# Fitting a nanobody to a helical face of Christensenella TnpV

This site on the TnpV protein of Christensenella posed a problem of mixed chemistry: its helices carried methionines and branched hydrophobic residues among both acidic and basic side chains. A binder had to cover the greasy parts without stranding the charges.

Target sequence: MIELNYLEEADGTMKPLLEVKETILPLTKYGLMRKKFLKEQMSAVYLSLQVTDSLYEHCREVETRAQDMKERVKKDLRALSKPPETEDFMEMVAYQNGIDHQAEEMVLKEIVYSKEIPTITMKKE

Starting nanobody: QVQLVESGGGLVQAEGSLRLSCLVSGDTFNFYEMGWYRQAPGKQREFVARIYATGLIAYADSVRGRFTISKDNSKKTLYLQMGSLQPEDTAVYYCRLESRGSYWGQGTQVTVSS

Here is the predicted structure of the unmutated complex.
């Protein structure tokens, strides 16, 4: 389903959002990384997902789970390692980048580069 | 196919202790995240404690210092040791497993009387 929506910009003008079909949104970082990983390291699984027309759905599902886990991990890491008591912009940036890097390492290892065999979509009508 | 079965709930007096268990059955005990959530009557389900495959552990502020999450991979069991229990800890406690999907147990009732 395509829905035309508008976004109000800071100067008060209205701009239409891009038209998208529900199932055609491009994969983002972790989805693309999953696709590449399957193609290079798990080629039989990659082919199986292609011939069943499930590759995009799988990579989208992985990308969503990875993004969700990353946000939970970042929150938990910040609770354990409080930000520095500083107004130094660069020190705060280094802290946030460190948190982001640690969380990314976890989601890459556990989700994006997982070697577990994906479940094929089962509902077709 | 993964099933989660909670146990160890019951009625306990304030300041008492309980140990909840969550037995994971299925092909494997592979997870990147496991945790405990709870839902009190008339309230939304809330986070209690979480353990990641890397060993990172997180607690809700309301239980930090009183509750301890742990796991035993050989027994395929997640634990929640609850100490210094208070009436506001009364809830149904659920375990959750993240693997290739989200799995929830049926829950175990914990009731803390004053």
């Amino acid at each position: 389903m395509i829905e035309l929506n508008y976004l109000e910009e800071a100067d008060g003008t209205m701009k239409p959002l891009l038209e998208v079909k529900e199932t055609i949104l491009p994969l983002t970082k972790y989805g693309l990384m999953r696709k590449k990983f399957l193609k290079e390291q798990m080629s039989a699984v990659y082919l199986s997902l292609q011939v069943t027309d499930s590759l995009y759905e799988h990579c989208r599902e992985v990308e969503t789970r990875a993004q969700d886990m990353k946000e939970r991990v970042k929150k938990d890491l910040r609770a354990l390692s409080k930000p520095p008591e500083t107004e130094d912009f660069m020190e705060m940036v280094a802290y946030q980048n460190g948190i982001d890097h640690q969380a990314e390492e976890m989601v890459l290892k556990e989700i994006v580069y997982s070697k577990e065999i994906p479940t094929i979509t089962m509902k077709k009508e | 196919q993964v099933q989660l079965v909670e146990s160890g709930g019951g009625l306990v007096q304030a300041e008492g202790s309980l140990r909840l268990s969550c037995l994971v059955s299925g092909d494997t005990f592979n997870f990147y995240e496991m945790g405990w959530y709870r839902q009190a009557p008339g309230k939304q389900r809330e986070f209690v404690a979480r353990i990641y495959a890397t060993g990172l552990i997180a607690y809700a502020d309301s239980v930090r210092g009183r509750f301890t999450i742990s796991k035993d991979n050989s027994k395929k069991t997640l634990y929640l040791q609850m100490g210094s229990l208070q009436p506001e800890d009364t809830a149904v406690y659920y375990c959750r497993l993240e693997s290739r999907g989200s799995y929830w147990g049926q829950g175990t009732q914990v009731t803390v009387s004053s």

All structures here were computed, and every gain, loss or tie was an estimate rather than a measurement. Numbering ran sequentially along each chain, without an antibody scheme. Each mutant was compared with the reference, meaning the best design up to that point.

## CDR2 and the target's Asp76 helix

Grafting p.Arg50His onto the starting nanobody greatly loosened its predicted grip. The binder's Arg50 had formed a salt bridge with target Asp76 while lying against the like-charged Arg72. The mutant could not be placed reliably, perhaps because histidine, shorter and mostly neutral, could not maintain that bridge.

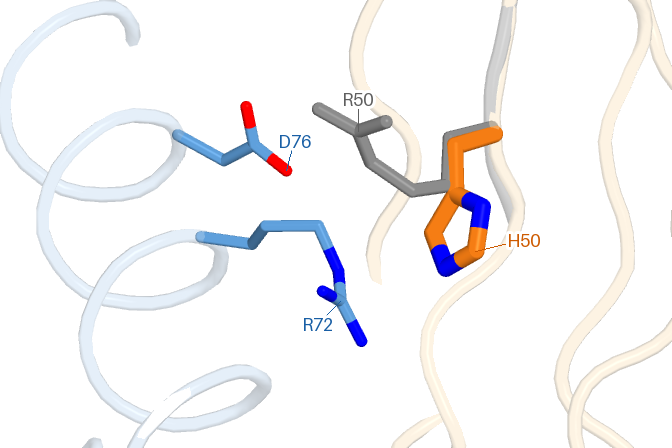
p.Arg50His laid onto the earlier pose near target Arg72 and Asp76, with the old side chain gray, the new one orange and target residues blue. In every panel, a dashed line is a polar contact in that particular model; the discussion ignores those that don't recur across predictions.

The replacement p.Leu56Tyr likely made the nanobody a much looser binder. Leu56 in CDR2 had nestled against target Leu77, Leu80 and Met106. With tyrosine no dependable pose emerged, suggesting that a long, rigid ring with a polar tip fitted this hydrophobic patch poorly.

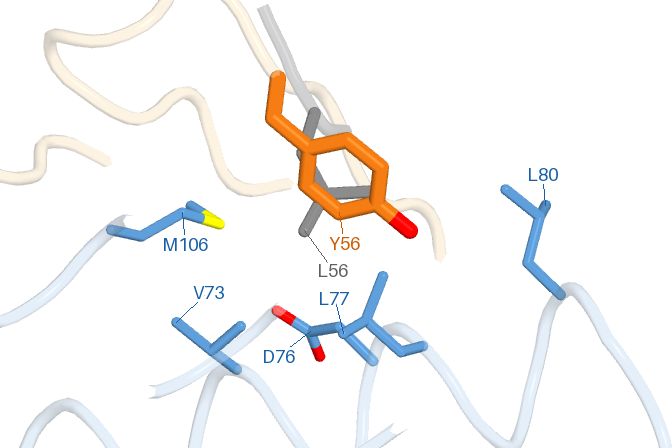
p.Leu56Tyr near target Leu77, Leu80 and Met106.

The computed consequence of p.Tyr52Phe with p.Ala58Leu was severely weakened binding. The binder's Tyr52 had covered target Met69, Val73 and Met106 and hydrogen-bonded to Asp76, which Ala58 also touched. The mutant's placement was uncertain. Losing the hydroxyl or crowding Asp76 with leucine could each have been responsible.

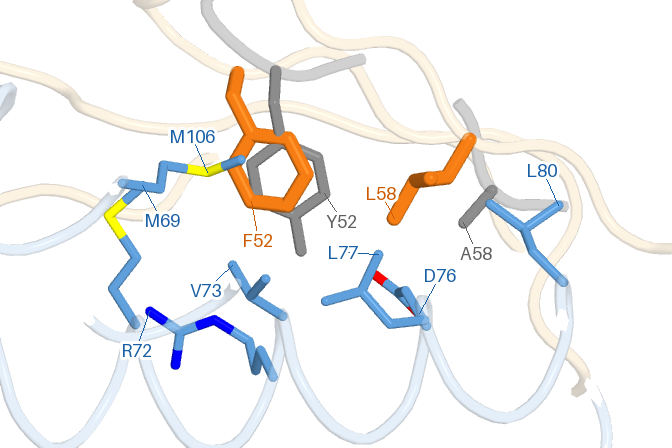
p.Tyr52Phe and p.Ala58Leu with target Met69, Val73, Asp76 and Met106.

## CDR3, position 52 and the edge of CDR1

Modelling suggested that p.Ser99Gly rendered the nanobody more potent at binding, and this mutant became the reference. Both serine and glycine at this CDR3 position hydrogen-bonded to target Arg65 through their backbone, so the contacts did not explain the gain. Glycine may have let the loop bend more comfortably.

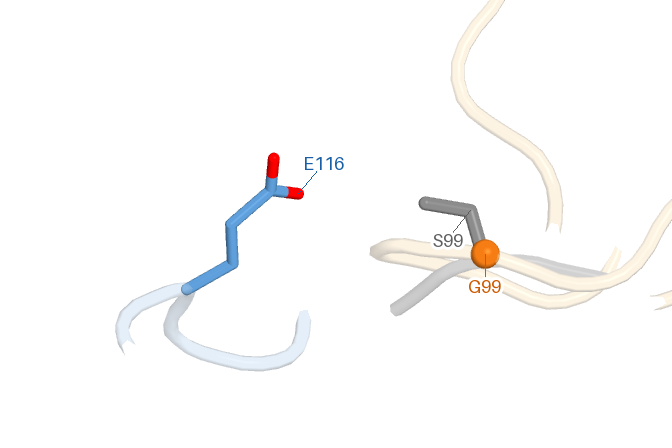
p.Ser99Gly near target Glu116.

Adding p.Tyr52Gly to the reference sharply loosened its modelled grip. It removed both the ring lying across target Met69, Val73 and Met106 and the hydroxyl serving Asp76, and no trustworthy pose remained. As a lone replacement, it pointed directly to the importance of this side chain.

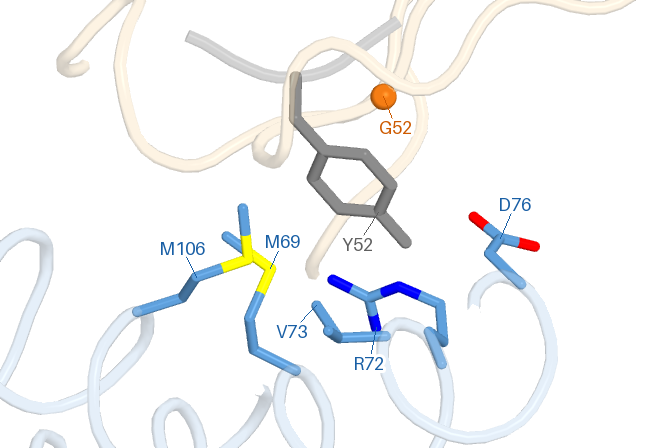
p.Tyr52Gly with target Met69, Val73, Asp76 and Met106.

With p.Asn30Val, the nanobody was predicted to be a looser binder. Asn30 in CDR1 had hydrogen-bonded to target Glu116, whereas valine merely pressed against it. A nonpolar group beside a carboxylate was plausibly the problem, and the loss of a like-charge approach between binder Arg96 and target Arg72 did not compensate.

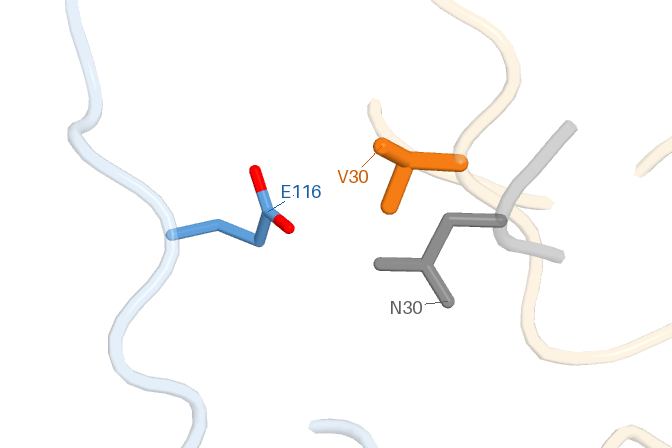
p.Asn30Val beside target Glu116.

The expected consequence of p.Gly101Gln was preserved binding, so glycine stayed. Gly101 in CDR3 had only grazed target Arg65 and Thr119, and glutamine found no lasting partner. There was apparently little to lose here.

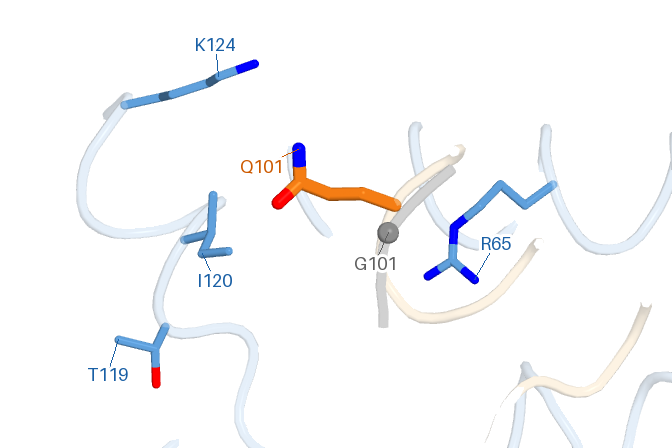
p.Gly101Gln near target Arg65 and Thr119.

Together, p.Thr28Ser and p.Asn30Ser left the nanobody about equally potent at binding in the model, and were not kept. Binder position 28 had no stable target contact either way. Ser30 only brushed target Glu116, suggesting that asparagine's hydrogen bond was dispensable when a polar residue took its place.

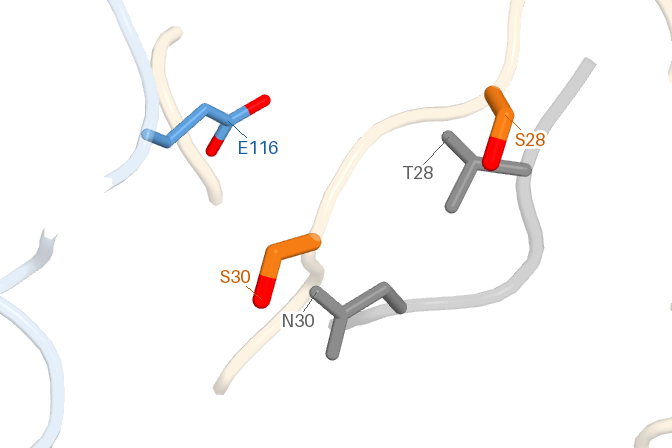
p.Asn30Ser and p.Thr28Ser, with target Glu116.

Introducing p.Gly101Asn and p.Ser102Gly loosened the predicted grip. Both CDR3 positions lost their faint contact with the target. Further away, binder Tyr32 came off target Met69 and Ile111, and binder Glu33 stopped packing against Arg72, although binder Ala53 gained a backbone hydrogen bond to Glu110. The cost may have come from this wider shift, which could not be assigned to either replacement.

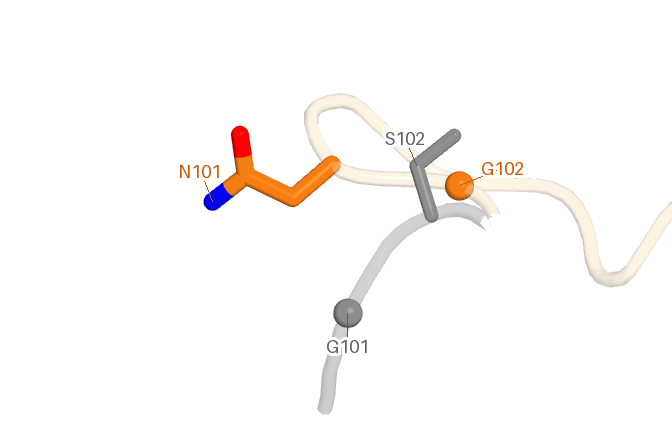
p.Gly101Asn and p.Ser102Gly, with the old binder laid onto the new pose and no target residue close enough to draw.

## Around target Asp76, Met106 and Glu110

The replacement p.Ala58Gly likely made the nanobody a tighter binder, and it was carried forward. The binder's Ala58 had pressed on target Asp76, while glycine scarcely reached it. Binder Tyr52 gained a hydrogen bond to the backbone of Val73, Leu56 reached Asp76, and Arg96 no longer sat close to Arg72. Removing the methyl group seemingly let CDR2 settle better against the helix.

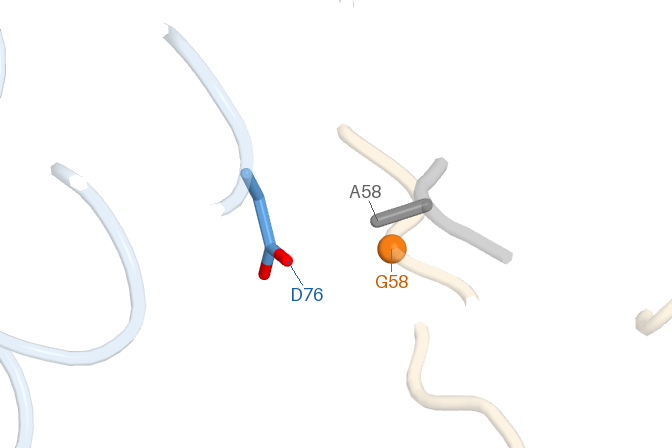
p.Ala58Gly beside target Asp76.

The modelled consequence of p.Tyr32Glu with p.Tyr59Asn was weakened binding. Tyr32 in CDR1 had rested on target Met69, Glu110 and Ile111; glutamate gave that up and sat near the like-charged Glu116. Binder position 59 lost a marginal contact with Asp76, and Arg100 lost a backbone hydrogen bond to target Thr119. Swapping an aromatic surface for a repelled charge seemed the likelier cause, though it was not tested alone.

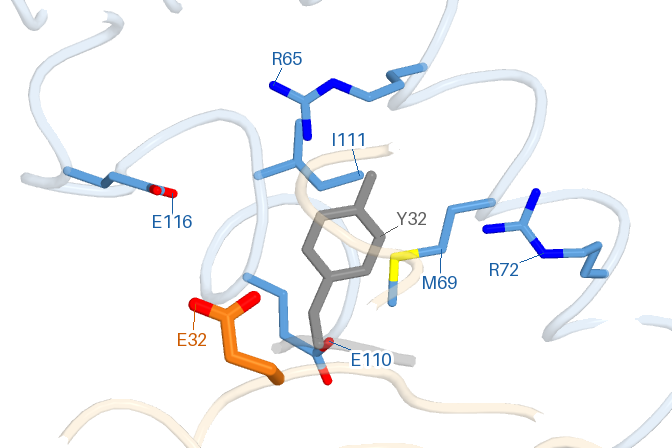
p.Tyr32Glu with target Met69, Glu110, Ile111 and Glu116.

Combining p.Thr28Ser and p.Thr54Asn was predicted to make the nanobody more potent at binding, and both entered the reference. Ser28 stayed clear of the target, and binder Asn54 lay against target Met106 as threonine had. The contacts offered no explanation, and neither replacement was isolated.

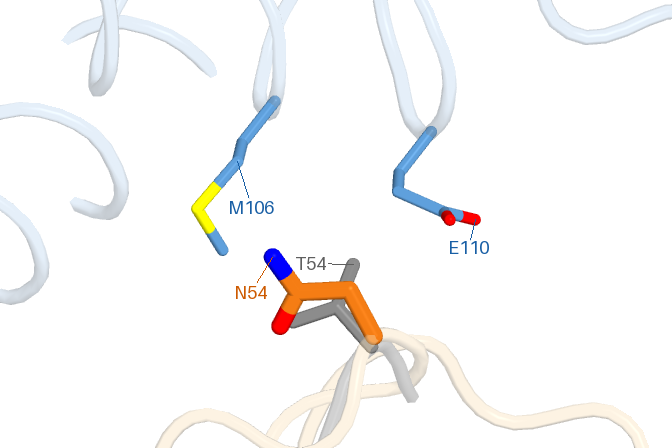
p.Thr54Asn near target Met106 and Glu110.

Grafting p.Tyr52Trp and p.Gly58Leu onto that reference loosened its computed grip. Tryptophan kept the hydrophobic contacts and a hydrogen bond to target Asp76, and also reached Arg72, but lost the bond to Val73's backbone. Leucine leaned on Asp76 and Leu80. Meanwhile binder Arg50 came away from Arg72, and Arg100 lost its backbone bond to Thr119. The added bulk at one or both positions probably disturbed the seating.

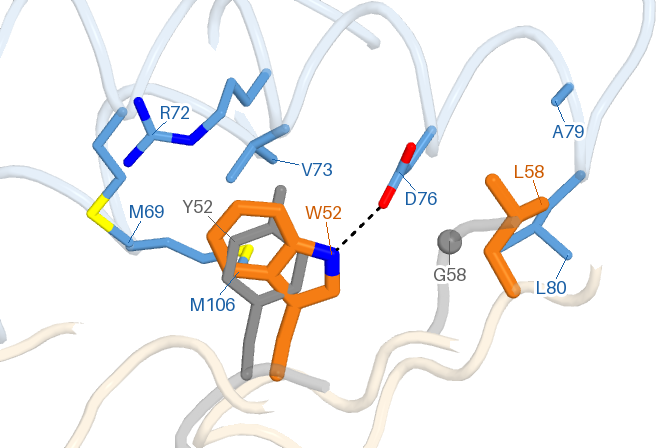
p.Tyr52Trp and p.Gly58Leu with target Arg72, Val73, Asp76 and Leu80.

## Across CDR1 and CDR2

The pair p.Asn30Arg and p.Tyr59Lys likely made the nanobody neither tighter nor looser, and the reference stood. Before and after, binder position 30 only skimmed target Glu116, and position 59 only skimmed Asp76. Neither new positive charge formed a salt bridge, so being near an acid was apparently not enough.

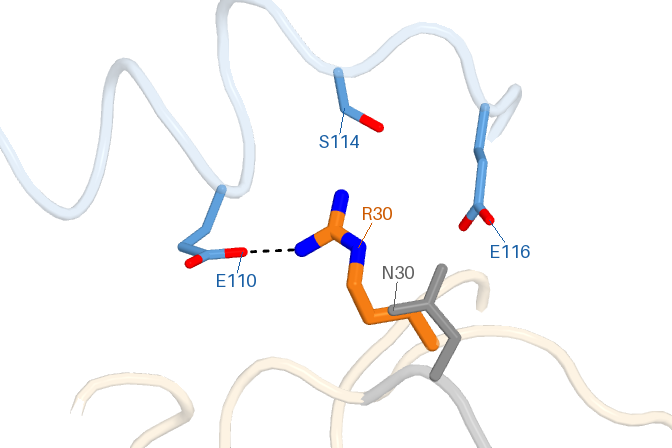
p.Asn30Arg near target Glu110 and Glu116.

The predicted consequence of p.Tyr52His with p.Tyr59Asn was greatly weakened binding. Histidine still hydrogen-bonded to target Asp76 and touched Val73 and Met106, but lost Met69 and the bond to Val73's backbone. Asn59 made no lasting contact. Binder Tyr32 also left Met69 and Ile111, bonding to Glu116 instead, and Arg100 lost its backbone bond to Thr119. A smaller ring may have been unable to hold the interface together, although p.Tyr59Asn could have contributed.

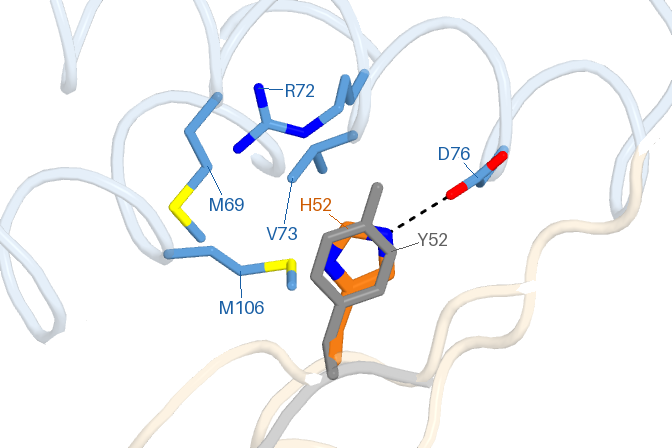
p.Tyr52His with target Met69, Val73, Asp76 and Met106.

By the estimates, p.Ile57Gln left the nanobody equally potent at binding, and it was not adopted. Both residues at this CDR2 position hardly met target Asp76, consistent with a side chain outside the working surface.

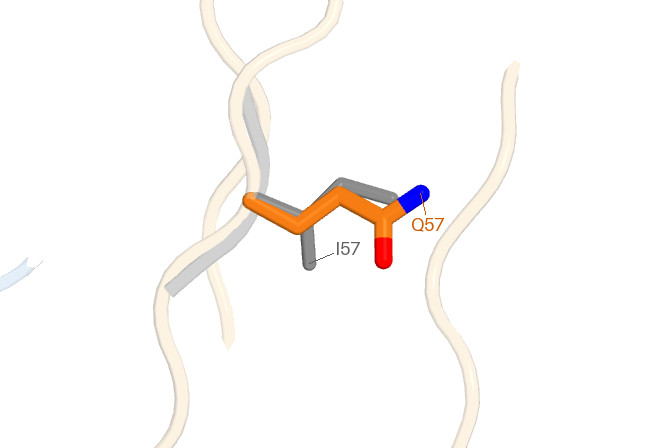
p.Ile57Gln, with no target residue close enough to draw.

Putting p.Tyr32Asn and p.Leu56Gly into the reference drastically loosened its predicted grip. The binder's Tyr32 had covered target Met69 and Ile111, and Leu56 had covered Leu77 and Met106. No convincing pose survived, plausibly because hydrophobic cover was stripped from both places at once. Their separate costs remained unknown.

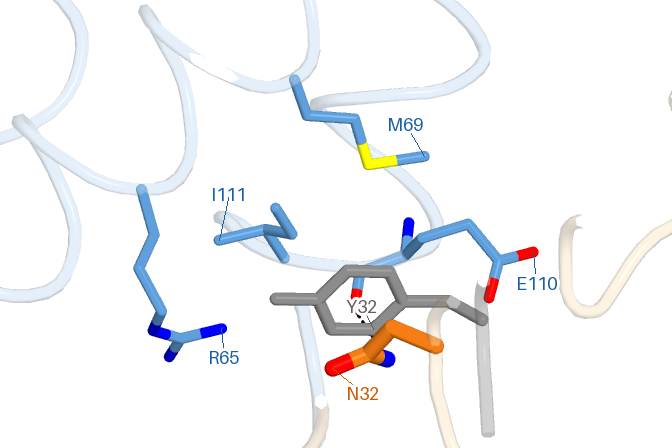
p.Tyr32Asn near target Arg65, Met69, Glu110 and Ile111.

## The complete interface

The best design carried p.Thr28Ser, p.Thr54Asn, p.Ala58Gly and p.Ser99Gly. It was predicted to bind far better than the starting nanobody, with a confidently modelled interface.

Its sequence: QVQLVESGGGLVQAEGSLRLSCLVSGDSFNFYEMGWYRQAPGKQREFVARIYANGLIGYADSVRGRFTISKDNSKKTLYLQMGSLQPEDTAVYYCRLEGRGSYWGQGTQVTVSS

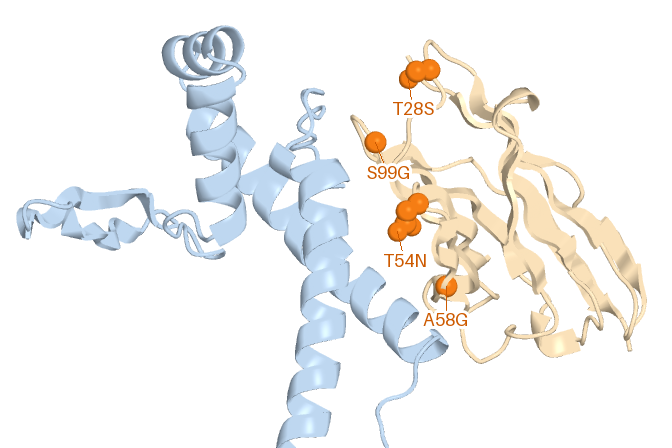
The final complex, with the target pale blue, the binder pale orange and side chains that differ from the start as orange spheres.

The predictions favored a binder built around Tyr52, with its ring over target Met69, Val73 and Met106 and its hydroxyl available to Asp76 and the Val73 backbone. On either side, they favored aromatic Tyr32 against Met69 and Ile111, though it was only replaced in pairs, and aliphatic Leu56 against Leu77 and Met106. Binder Arg50 supplied the countercharge for Asp76. Glu33 did the same for target Arg72, and Arg100 held the target's Glu116 to Thr119 loop, but neither was varied.

The models also preferred glycine at binder positions 58 and 99, and accommodated asparagine at 54. Position 30 tolerated polar or basic residues, while 57 and 101 each accepted glutamine. What they disfavored was shortening Arg50, enlarging Leu56 to tyrosine and putting valine beside target Glu116, along with every mutant that replaced Tyr52 or Tyr32 or put leucine at 58.